# Reading the interface between a minibinder and a Bacteroidota cofactor biosynthesis domain

The target is a dinitrogenase iron-molybdenum cofactor biosynthesis domain-containing protein from Bacteroidota, and the sequence used here may be a single domain of it. The site spans helices and neighbouring loops, with a hydrophobic patch bordered by charged side chains.

Target sequence: MKIAITSTGNTMDSMIDARFGRCAWFLIYDTETKLHNVLKNPAAEAEEGAGPAAVKFVAAQGVQKIVSGEFGVKIRPLLEELGVEMIANKESEKRVSEIIEMFNN

The starting design, an 80-residue minibinder: MNIEKIIKKAEELLEESKKVRDDDKKVDEILDELSPLFKIFKGAEAQALKDGDKKKAAEYKAAAMAIMDIQLEALKPYDD

This is the structural model for those sequences.
Amino acid sequence: MKIAITSTGNTMDSMIDARFGRCAWFLIYDTETKLHNVLKNPAAEAEEGAGPAAVKFVAAQGVQKIVSGEFGVKIRPLLEELGVEMIANKESEKRVSEIIEMFNN
Amino acid sequence: MNIEKIIKKAEELLEESKKVRDDDKKVDEILDELSPLFKIFKGAEAQALKDGDKKKAAEYKAAAMAIMDIQLEALKPYDD
């Protein structure tokens, strides 16, 4: 299973980014291989439409789940339609590594 | 199934969304009309794959992607 995690930096020690569409980085984690890839978010500095652009970008990575601090209201139905589970983690500050540990037994 | 007619309807919905982009409720209603159009083509793709018709499956996949691009364009004015 592939999971996208929003990140403020480009390492597993980085904090989860509160933003989905304008997050700095996406960390793509594969729970079967235990490998990850860190991708700069091309939508982060978009003049408009960062949410939709981020949806298109992350969907192209083939993920089943996205972890972010929160998600924009209008892109939620599109992610649901694509079959992507949204996991909002806005009540606690976590590092990317801590989220990954939750998906590793 | 008439792919051109469904895509034309989706394009009309996109143009309508541009006229009402300051009215969140009307934009949401338009997005709600687009979602079934995407699902129609995804369902047709899945059925074509079950039937072993790879040419039809590819055609429906392309049509579904065309609807998704329209959905993304309709959302473009919003930051989230």
């Amino acid at each position: 299973m592939k999971i996208a995690i929003t990140s403020t930096g480009n390492t597993m020690d980085s904090m989860i980014d509160a933003r989905f569409g304008r997050c700095a980085w996406f960390l793509i984690y594969d729970t079967e291989t235990k490998l990850h890839n860190v991708l700069k978010n091309p939508a982060a500095e978009a003049e408009e439409g960062a949410g939709p652009a981020a949806v298109k970008f992350v969907a192209a990575q083939g993920v089943q789940k996205i972890v972010s601090g929160e998600f924009g209201v209008k892109i939620r139905p599109l992610l649901e339609e694509l079959g992507v589970e949204m996991i909002a983690n806005k009540e606690s500050e976590k590092r990317v590594s801590e989220i990954i540990e939750m998906f590793n037994n | 199934m008439n792919i051109e007619k469904i895509i034309k309807k989706a394009e009309e919905l996109l143009e309508e969304s541009k006229k009402v982009r300051d009215d969140d409720k009307k934009v949401d209603e338009i997005l709600d009309e687009l979602s079934p159009l995407f699902k129609i083509f995804k369902g047709a793709e899945a059925q074509a794959l079950k039937d072993g018709d790879k040419k039809k499956a590819a055609e429906y996949k392309a049509a579904a992607m065309a609807i998704m691009d329209i959905q993304l364009e309709a959302l473009k004015p919003y930051d989230d």

All structures here are predicted, and every effect on binding comes from a computed assessment of the interface rather than from an experiment.

At the start, Met68, Gln71, Leu72 and Leu75 on binder helix 3 cover the target's Pro52, Val55, Leu78 and Leu82, while binder helix 2 meets the target's Lys74 and Glu81. Each candidate makes one or two substitutions in the best binder so far, called the reference, and is compared with it.

## The binder's C-terminal end and the target's Glu81

The first candidate combines K76F and D80M, and it scores far below the reference. Binder Lys76, at the end of helix 3, originally rests against target Glu48 and shares a backbone hydrogen bond with target Gly49, while the binder's terminal Asp80 only grazes the site. The variant cannot be placed reliably, so its contacts are unknown. Hydrophobic side chains may suit this polar edge poorly, but neither substitution can be blamed alone.

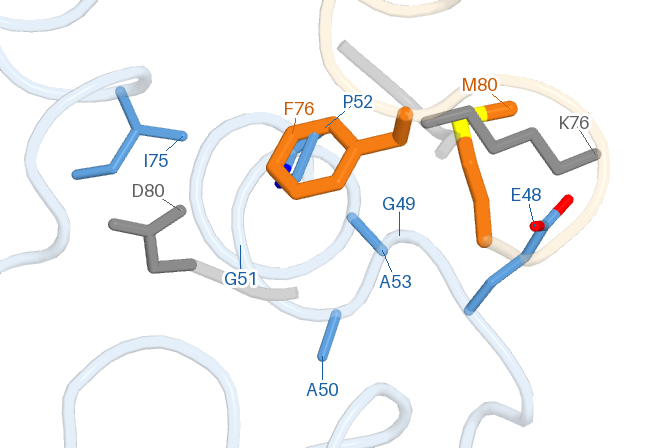
K76F and D80M laid onto the earlier pose near target Glu48, Gly49 and Ile75, with old side chains gray, new ones orange and target residues blue. In every panel, a dashed line is a polar contact in that particular model; only those that persist from model to model count as bonds in the text.

With F38I, predicted affinity decreases. Phe38 on binder helix 2 lies against target Glu81, and the isoleucine variant's pose is too uncertain to interpret. A broad aromatic ring plausibly covers the glutamate's carbon chain better than a compact, branched side chain does.

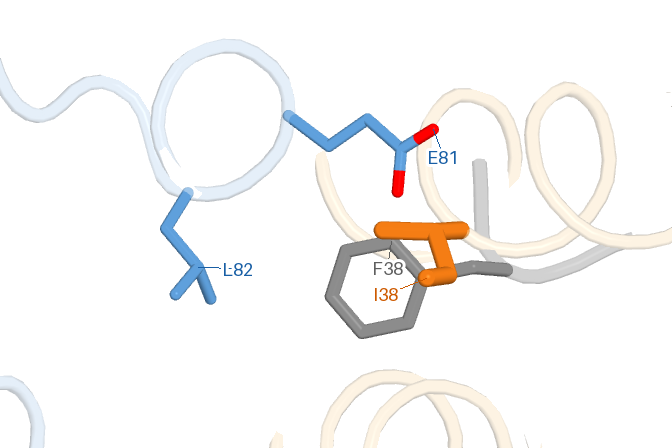
F38I beside target Glu81 and Leu82.

D79W ranks lower than the reference. In the binder's tail, Asp79 forms a salt bridge with target Arg22, whereas tryptophan lies against target Gly51, Pro52 and Ile75. Binder Met65 also reaches target Leu82. The added nonpolar contact apparently does not make up for losing the charge pair or accommodating the large ring.

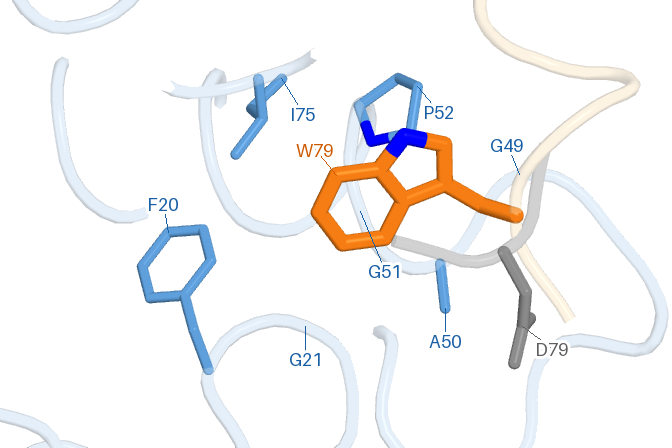
D79W with target residues including Gly51, Pro52 and Ile75.

Pairing F38I with D80P makes the modelled interaction weaker. Binder Ile38 does touch target Glu81 here, and Pro80 is as loosely engaged as the aspartate it replaces. Nearby binder residues gain contacts with target Gly49 and Pro52, but binder Tyr78 leaves target Lys74 and the salt bridge to target Arg22 goes. Since F38I already scores lower alone, the proline's share is unclear.

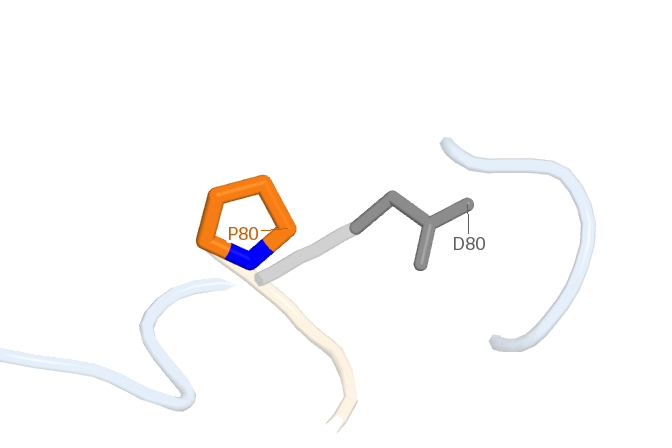
D80P, with the old binder laid onto the new pose and no target residue near enough to draw.

Next come Q71K and D80Q, and computed binding goes up. On binder helix 3, Gln71 touches target Leu78 and hydrogen-bonds to target Glu81. Lysine keeps the first contact and turns the second into a salt bridge, a natural fit for a carbon chain tipped with a positive charge. Binder Gln80 only brushes target Arg22 and Gly51, while binder Met65 picks up target Leu82. The salt bridge is a plausible explanation, though the two substitutions are not separated. Both are carried forward in the new reference.

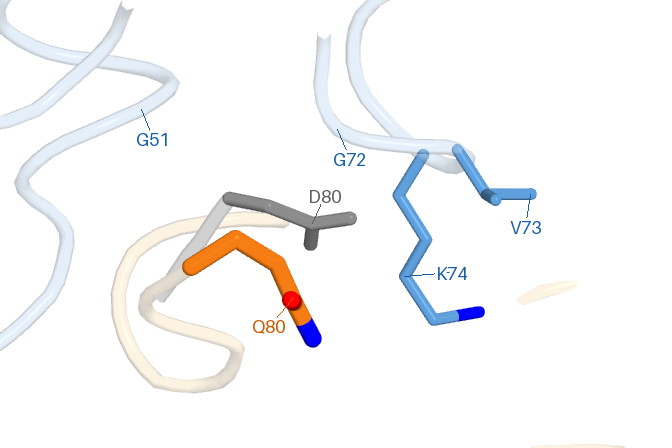
D80Q near target Gly51, Gly72, Val73 and Lys74.

## Along binder helix 3

L72I with K76R scores about level with the reference, which is retained. Binder Leu72 touches target Pro52, Val55, Lys56 and Leu78, but isoleucine, which branches closer to the backbone, misses Val55 and Leu78. Binder Arg76 adds a salt bridge to target Glu48 and keeps the backbone bond to target Gly49. A packing loss and an electrostatic gain may cancel, or both may matter little.

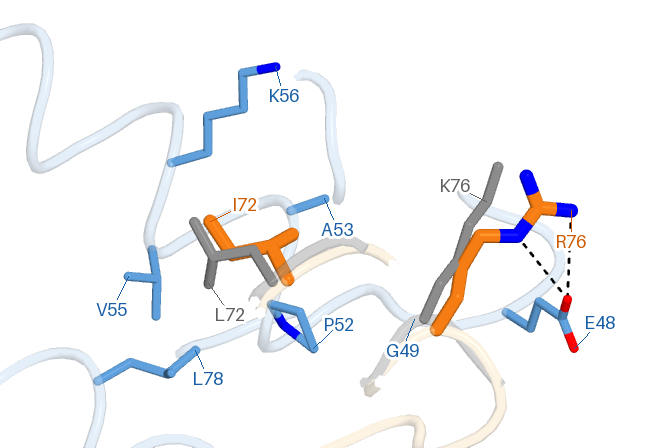
L72I and K76R with target Glu48, Pro52, Val55, Lys56 and Leu78.

A74I ranks higher and becomes the reference. Neither alanine nor isoleucine at this helix 3 position makes a lasting contact with the target. The differences appear elsewhere: binder Gln80 settles against target Lys74 and Ile75 and hydrogen-bonds to that lysine's backbone, while binder Leu75 loses target Pro52. The larger side chain may alter the binder's own packing and so position the tail, but the contacts do not show how.

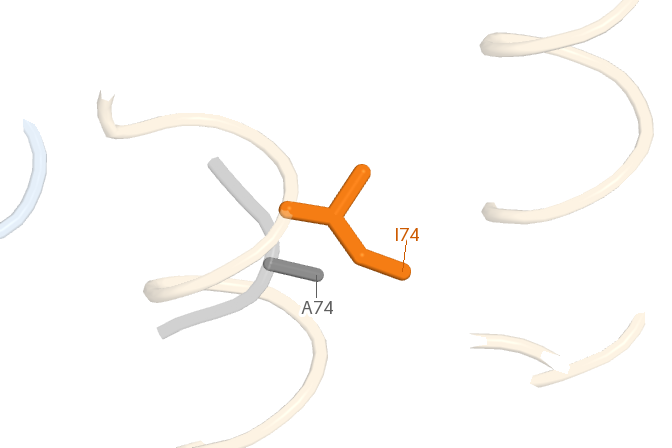
A74I, with no target residue close enough to draw.

When M68L and K76L are made together, predicted affinity decreases sharply. Binder Met68 spans target Leu78 and Leu82, whereas the shorter leucine reaches only Leu82. Binder Leu76 keeps the backbone bond to target Gly49 but leaves target Glu48. The binder's Met65, Leu72 and Gln80 also lose packing contacts. Thinner coverage of the hydrophobic patch probably contributes, although the cost cannot be divided between the substitutions.

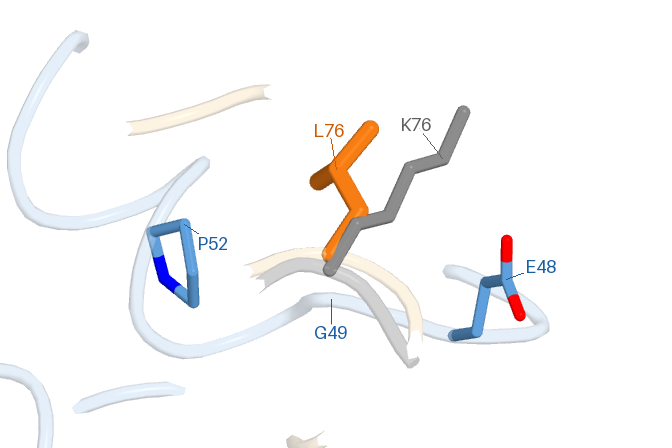
K76L beside target Glu48, Gly49 and Pro52.

The candidate carrying K39H and K76A scores below the reference. On binder helix 2, His39 touches target Glu81, where the lysine had no stable contact. Binder Ala76 retains the backbone bond but no longer reaches target Glu48. The tail rearranges too: binder Asp79 engages target Gly49 and Ala50, while binder Gln80 loses contacts with target Lys74 and Ile75. That exchange looks unfavorable.

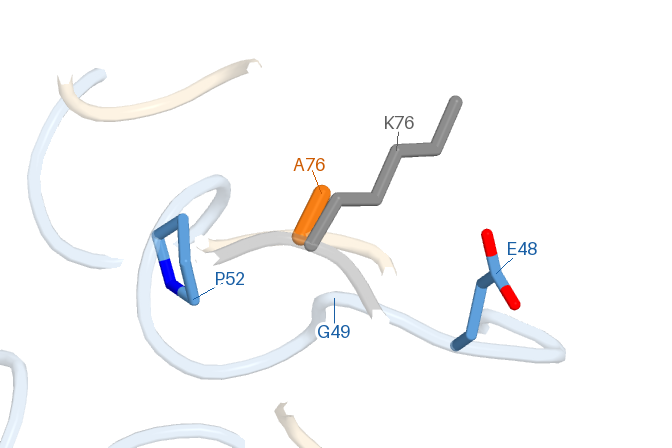
K76A near target Glu48, Gly49 and Pro52.

## The polar rim and the binder's tail

Computed binding goes down with D24Q. Asp24 on binder helix 2 joins binder Asp28 in pairing with the positive charge of target Lys74, and neutral glutamine hardly contacts that lysine. Binder Gln80 also loses its bond to the same lysine's backbone, and the binder's Asp69 and Lys76 release target Lys56 and Glu48, respectively. The aspartate may help align the wider interface as well as supply a charge.

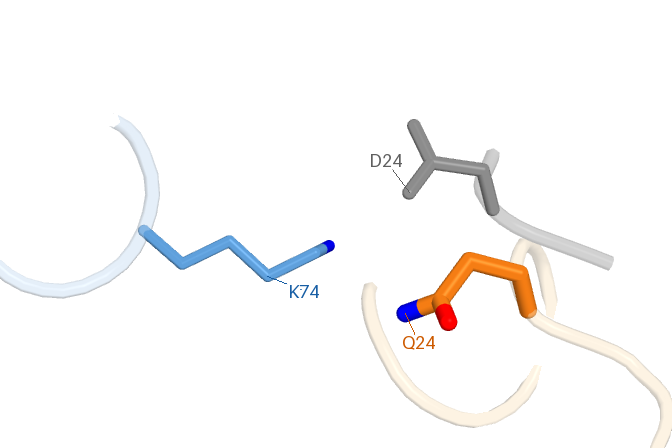
D24Q beside target Lys74.

K39H alone leaves predicted affinity essentially unchanged and is not adopted. Binder Lys39 has no steady partner, and histidine merely skims target Glu81. This points toward K76A as the source of the earlier pair's decline.

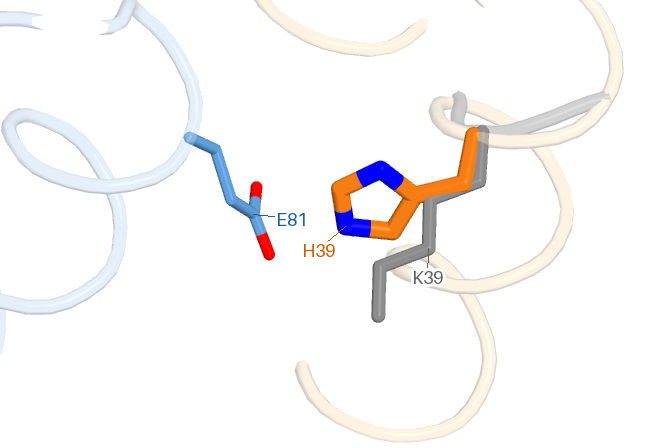
K39H beside target Glu81.

D69N ranks about the same as the reference, so the aspartate stays. Asp69 on binder helix 3 forms a salt bridge with target Lys56, which the similarly sized but neutral asparagine scarcely touches. A charge pair can be worth little when water solvates both partners well, and that may be the case here.

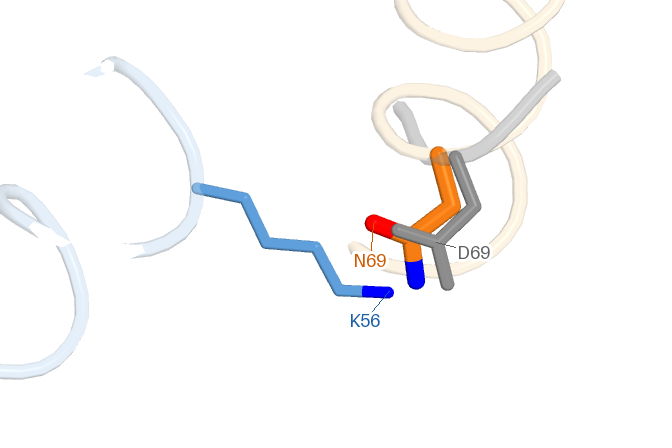
D69N beside target Lys56.

The modelled interaction gets weaker with Q80N. In the reference, binder Gln80 nestles against target Gly72, Lys74 and Ile75 and hydrogen-bonds to the backbone of target Val73, Lys74 and Ile75. Asn80 instead makes a backbone hydrogen bond to target Arg22, while binder Asp79 engages target Gly49 and Ala50. Asparagine has the same amide on a chain one methylene shorter, so reach appears to matter.

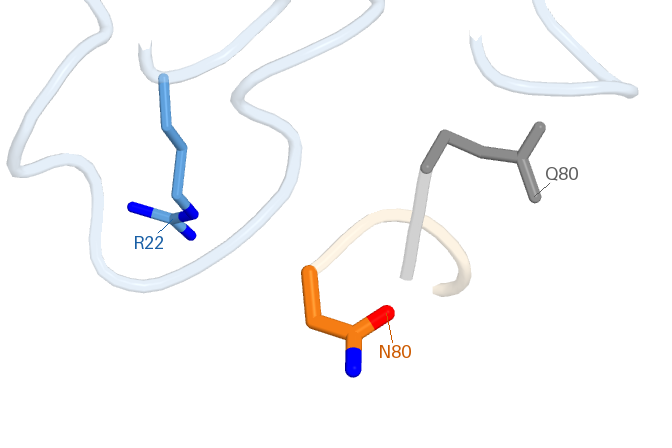
Q80N near target Arg22, with the old binder laid onto the new pose.

On its own, K76A ranks lower. The backbone bond to target Gly49 survives, as it needs no particular side chain, but contact with target Glu48 disappears. Binder Asp79 again gains contacts around target Gly49 as binder Gln80 loses its hold on target Lys74 and Ile75. A long, positive side chain seems to suit binder position 76: the arginine candidate holds level, while those containing alanine, leucine or phenylalanine all fall, though only alanine is tested alone.

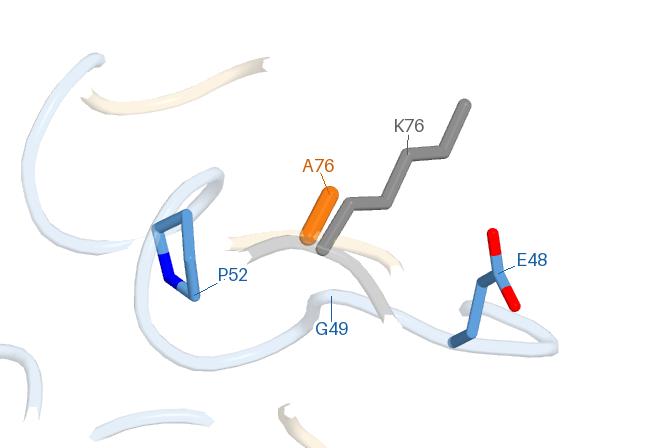
K76A with target Glu48, Gly49 and Pro52.

D24E scores below the reference. Binder Glu24 still forms the salt bridge with target Lys74, yet binder Gln80 loses its packing and hydrogen bond to that lysine. Binder Asp69 also parts from target Lys56, and binder Asp79 bonds to the target backbone from Gly49 to Gly51. Taken with D24Q, this suggests that charge alone is insufficient and that aspartate's short length helps the helix and tail share the target lysine.

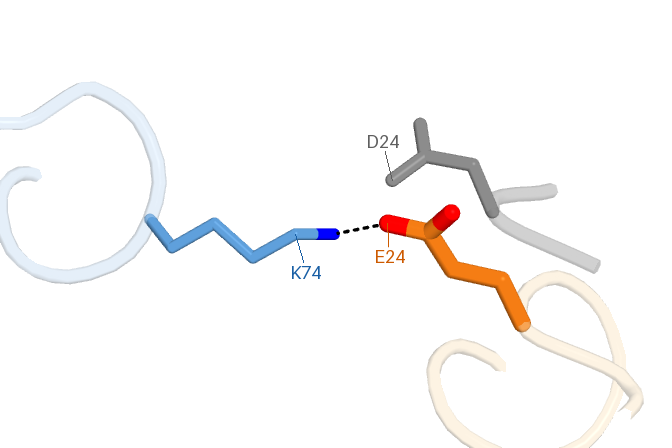
D24E beside target Lys74.

## The hydrophobic patch and its flanking charges

With M68W, computed binding goes down steeply. Like binder Met68, tryptophan touches target Leu78 and Leu82, and it adds contact with target Val55 and a hydrogen bond to the backbone of target Leu78. These contacts do not explain the drop. The rigid ring may fit awkwardly where flexible methionine adapts, which would also be consistent with the candidate containing M68L.

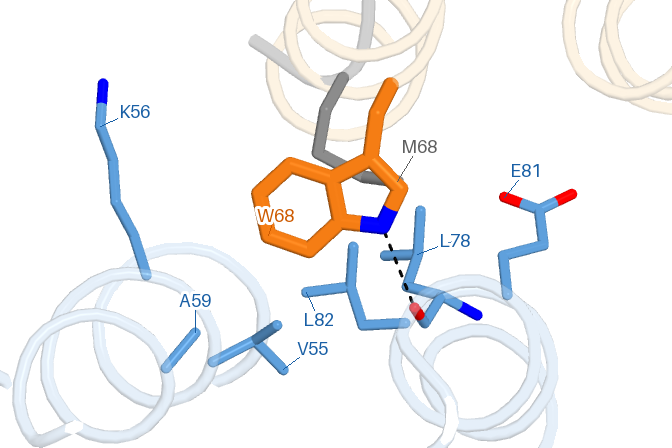
M68W among target Val55, Lys56, Ala59, Leu78, Glu81 and Leu82.

K54L plus D69N leaves the modelled interaction about as strong as before, and neither is kept. Position 54 on binder helix 3 has no persistent target contact with either side chain. Binder Asn69 again gives up the salt bridge to target Lys56, supporting the view that this pair is dispensable.

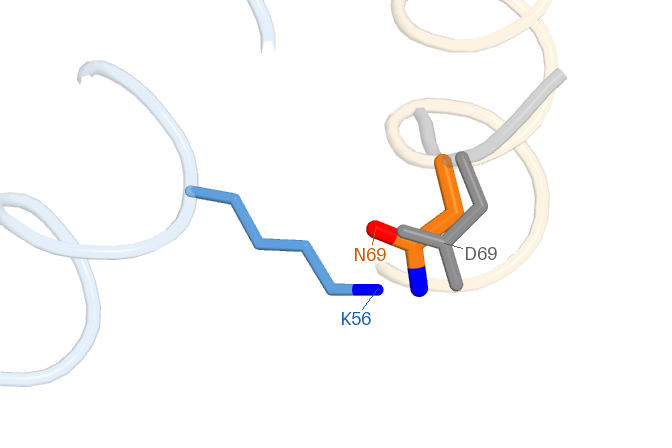
D69N near target Lys56.

Combining D24E and K71M gives a candidate that ranks far lower. Binder Glu24 keeps the salt bridge to target Lys74, but binder Met71 loses the one to target Glu81 and only grazes target Leu78. Among other shifts, binder Gln80 again loses its bond to the backbone of target Lys74. The decline exceeds that of D24E alone, which suggests that binder Lys71 matters, at least in this background.

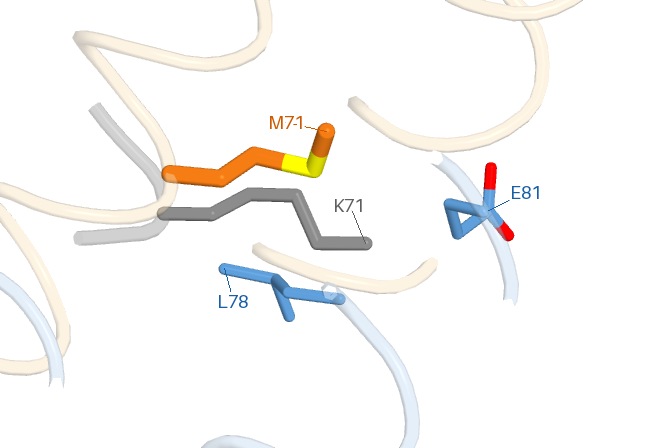
K71M beside target Leu78 and Glu81.

## The interface as a whole

The best design carries Q71K, A74I and D80Q, and it scores far above the starting binder, with a confidently predicted interface.

Its sequence: MNIEKIIKKAEELLEESKKVRDDDKKVDEILDELSPLFKIFKGAEAQALKDGDKKKAAEYKAAAMAIMDIKLEILKPYDQ

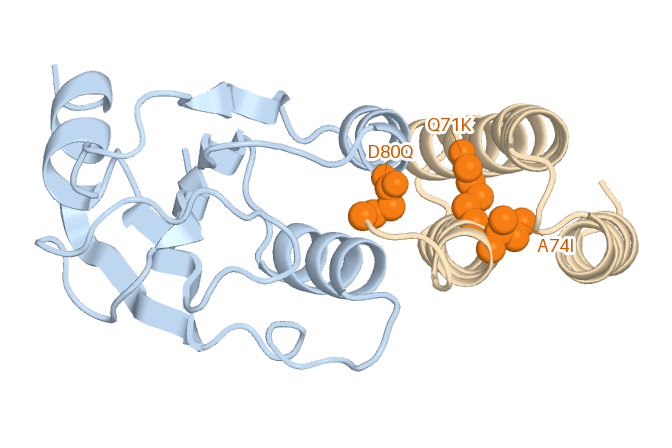
The whole final complex, with the target pale blue, the binder pale orange and the side chains changed by Q71K, A74I and D80Q as orange spheres.

The predictions favor a binder that covers the target's Pro52, Val55, Leu78 and Leu82 with medium-sized hydrophobic side chains, here Met65, Met68, Leu72 and Leu75. Around this patch they favor short acids at binder positions 24 and 28 facing target Lys74, binder Lys71 and Phe38 at target Glu81, and a long, positive residue at binder position 76 beside target Glu48. In the binder's tail, Gln80 has the reach to bond with the target backbone, apparently helped indirectly by binder Ile74. The roles of binder Asp28, Met65 and Leu75 rest on modelled contacts alone, while binder positions 39, 54 and 69 tolerate the substitutions tried.

The computed results argue against tryptophan at binder position 68 or 79, isoleucine at 38, a longer side chain at 24, a shorter amide at 80, and nonpolar replacements at 71 or 76. They also caution against trading the contacts of binder Gln80 for new ones at binder Asp79, an exchange that repeatedly accompanies lower predicted affinity.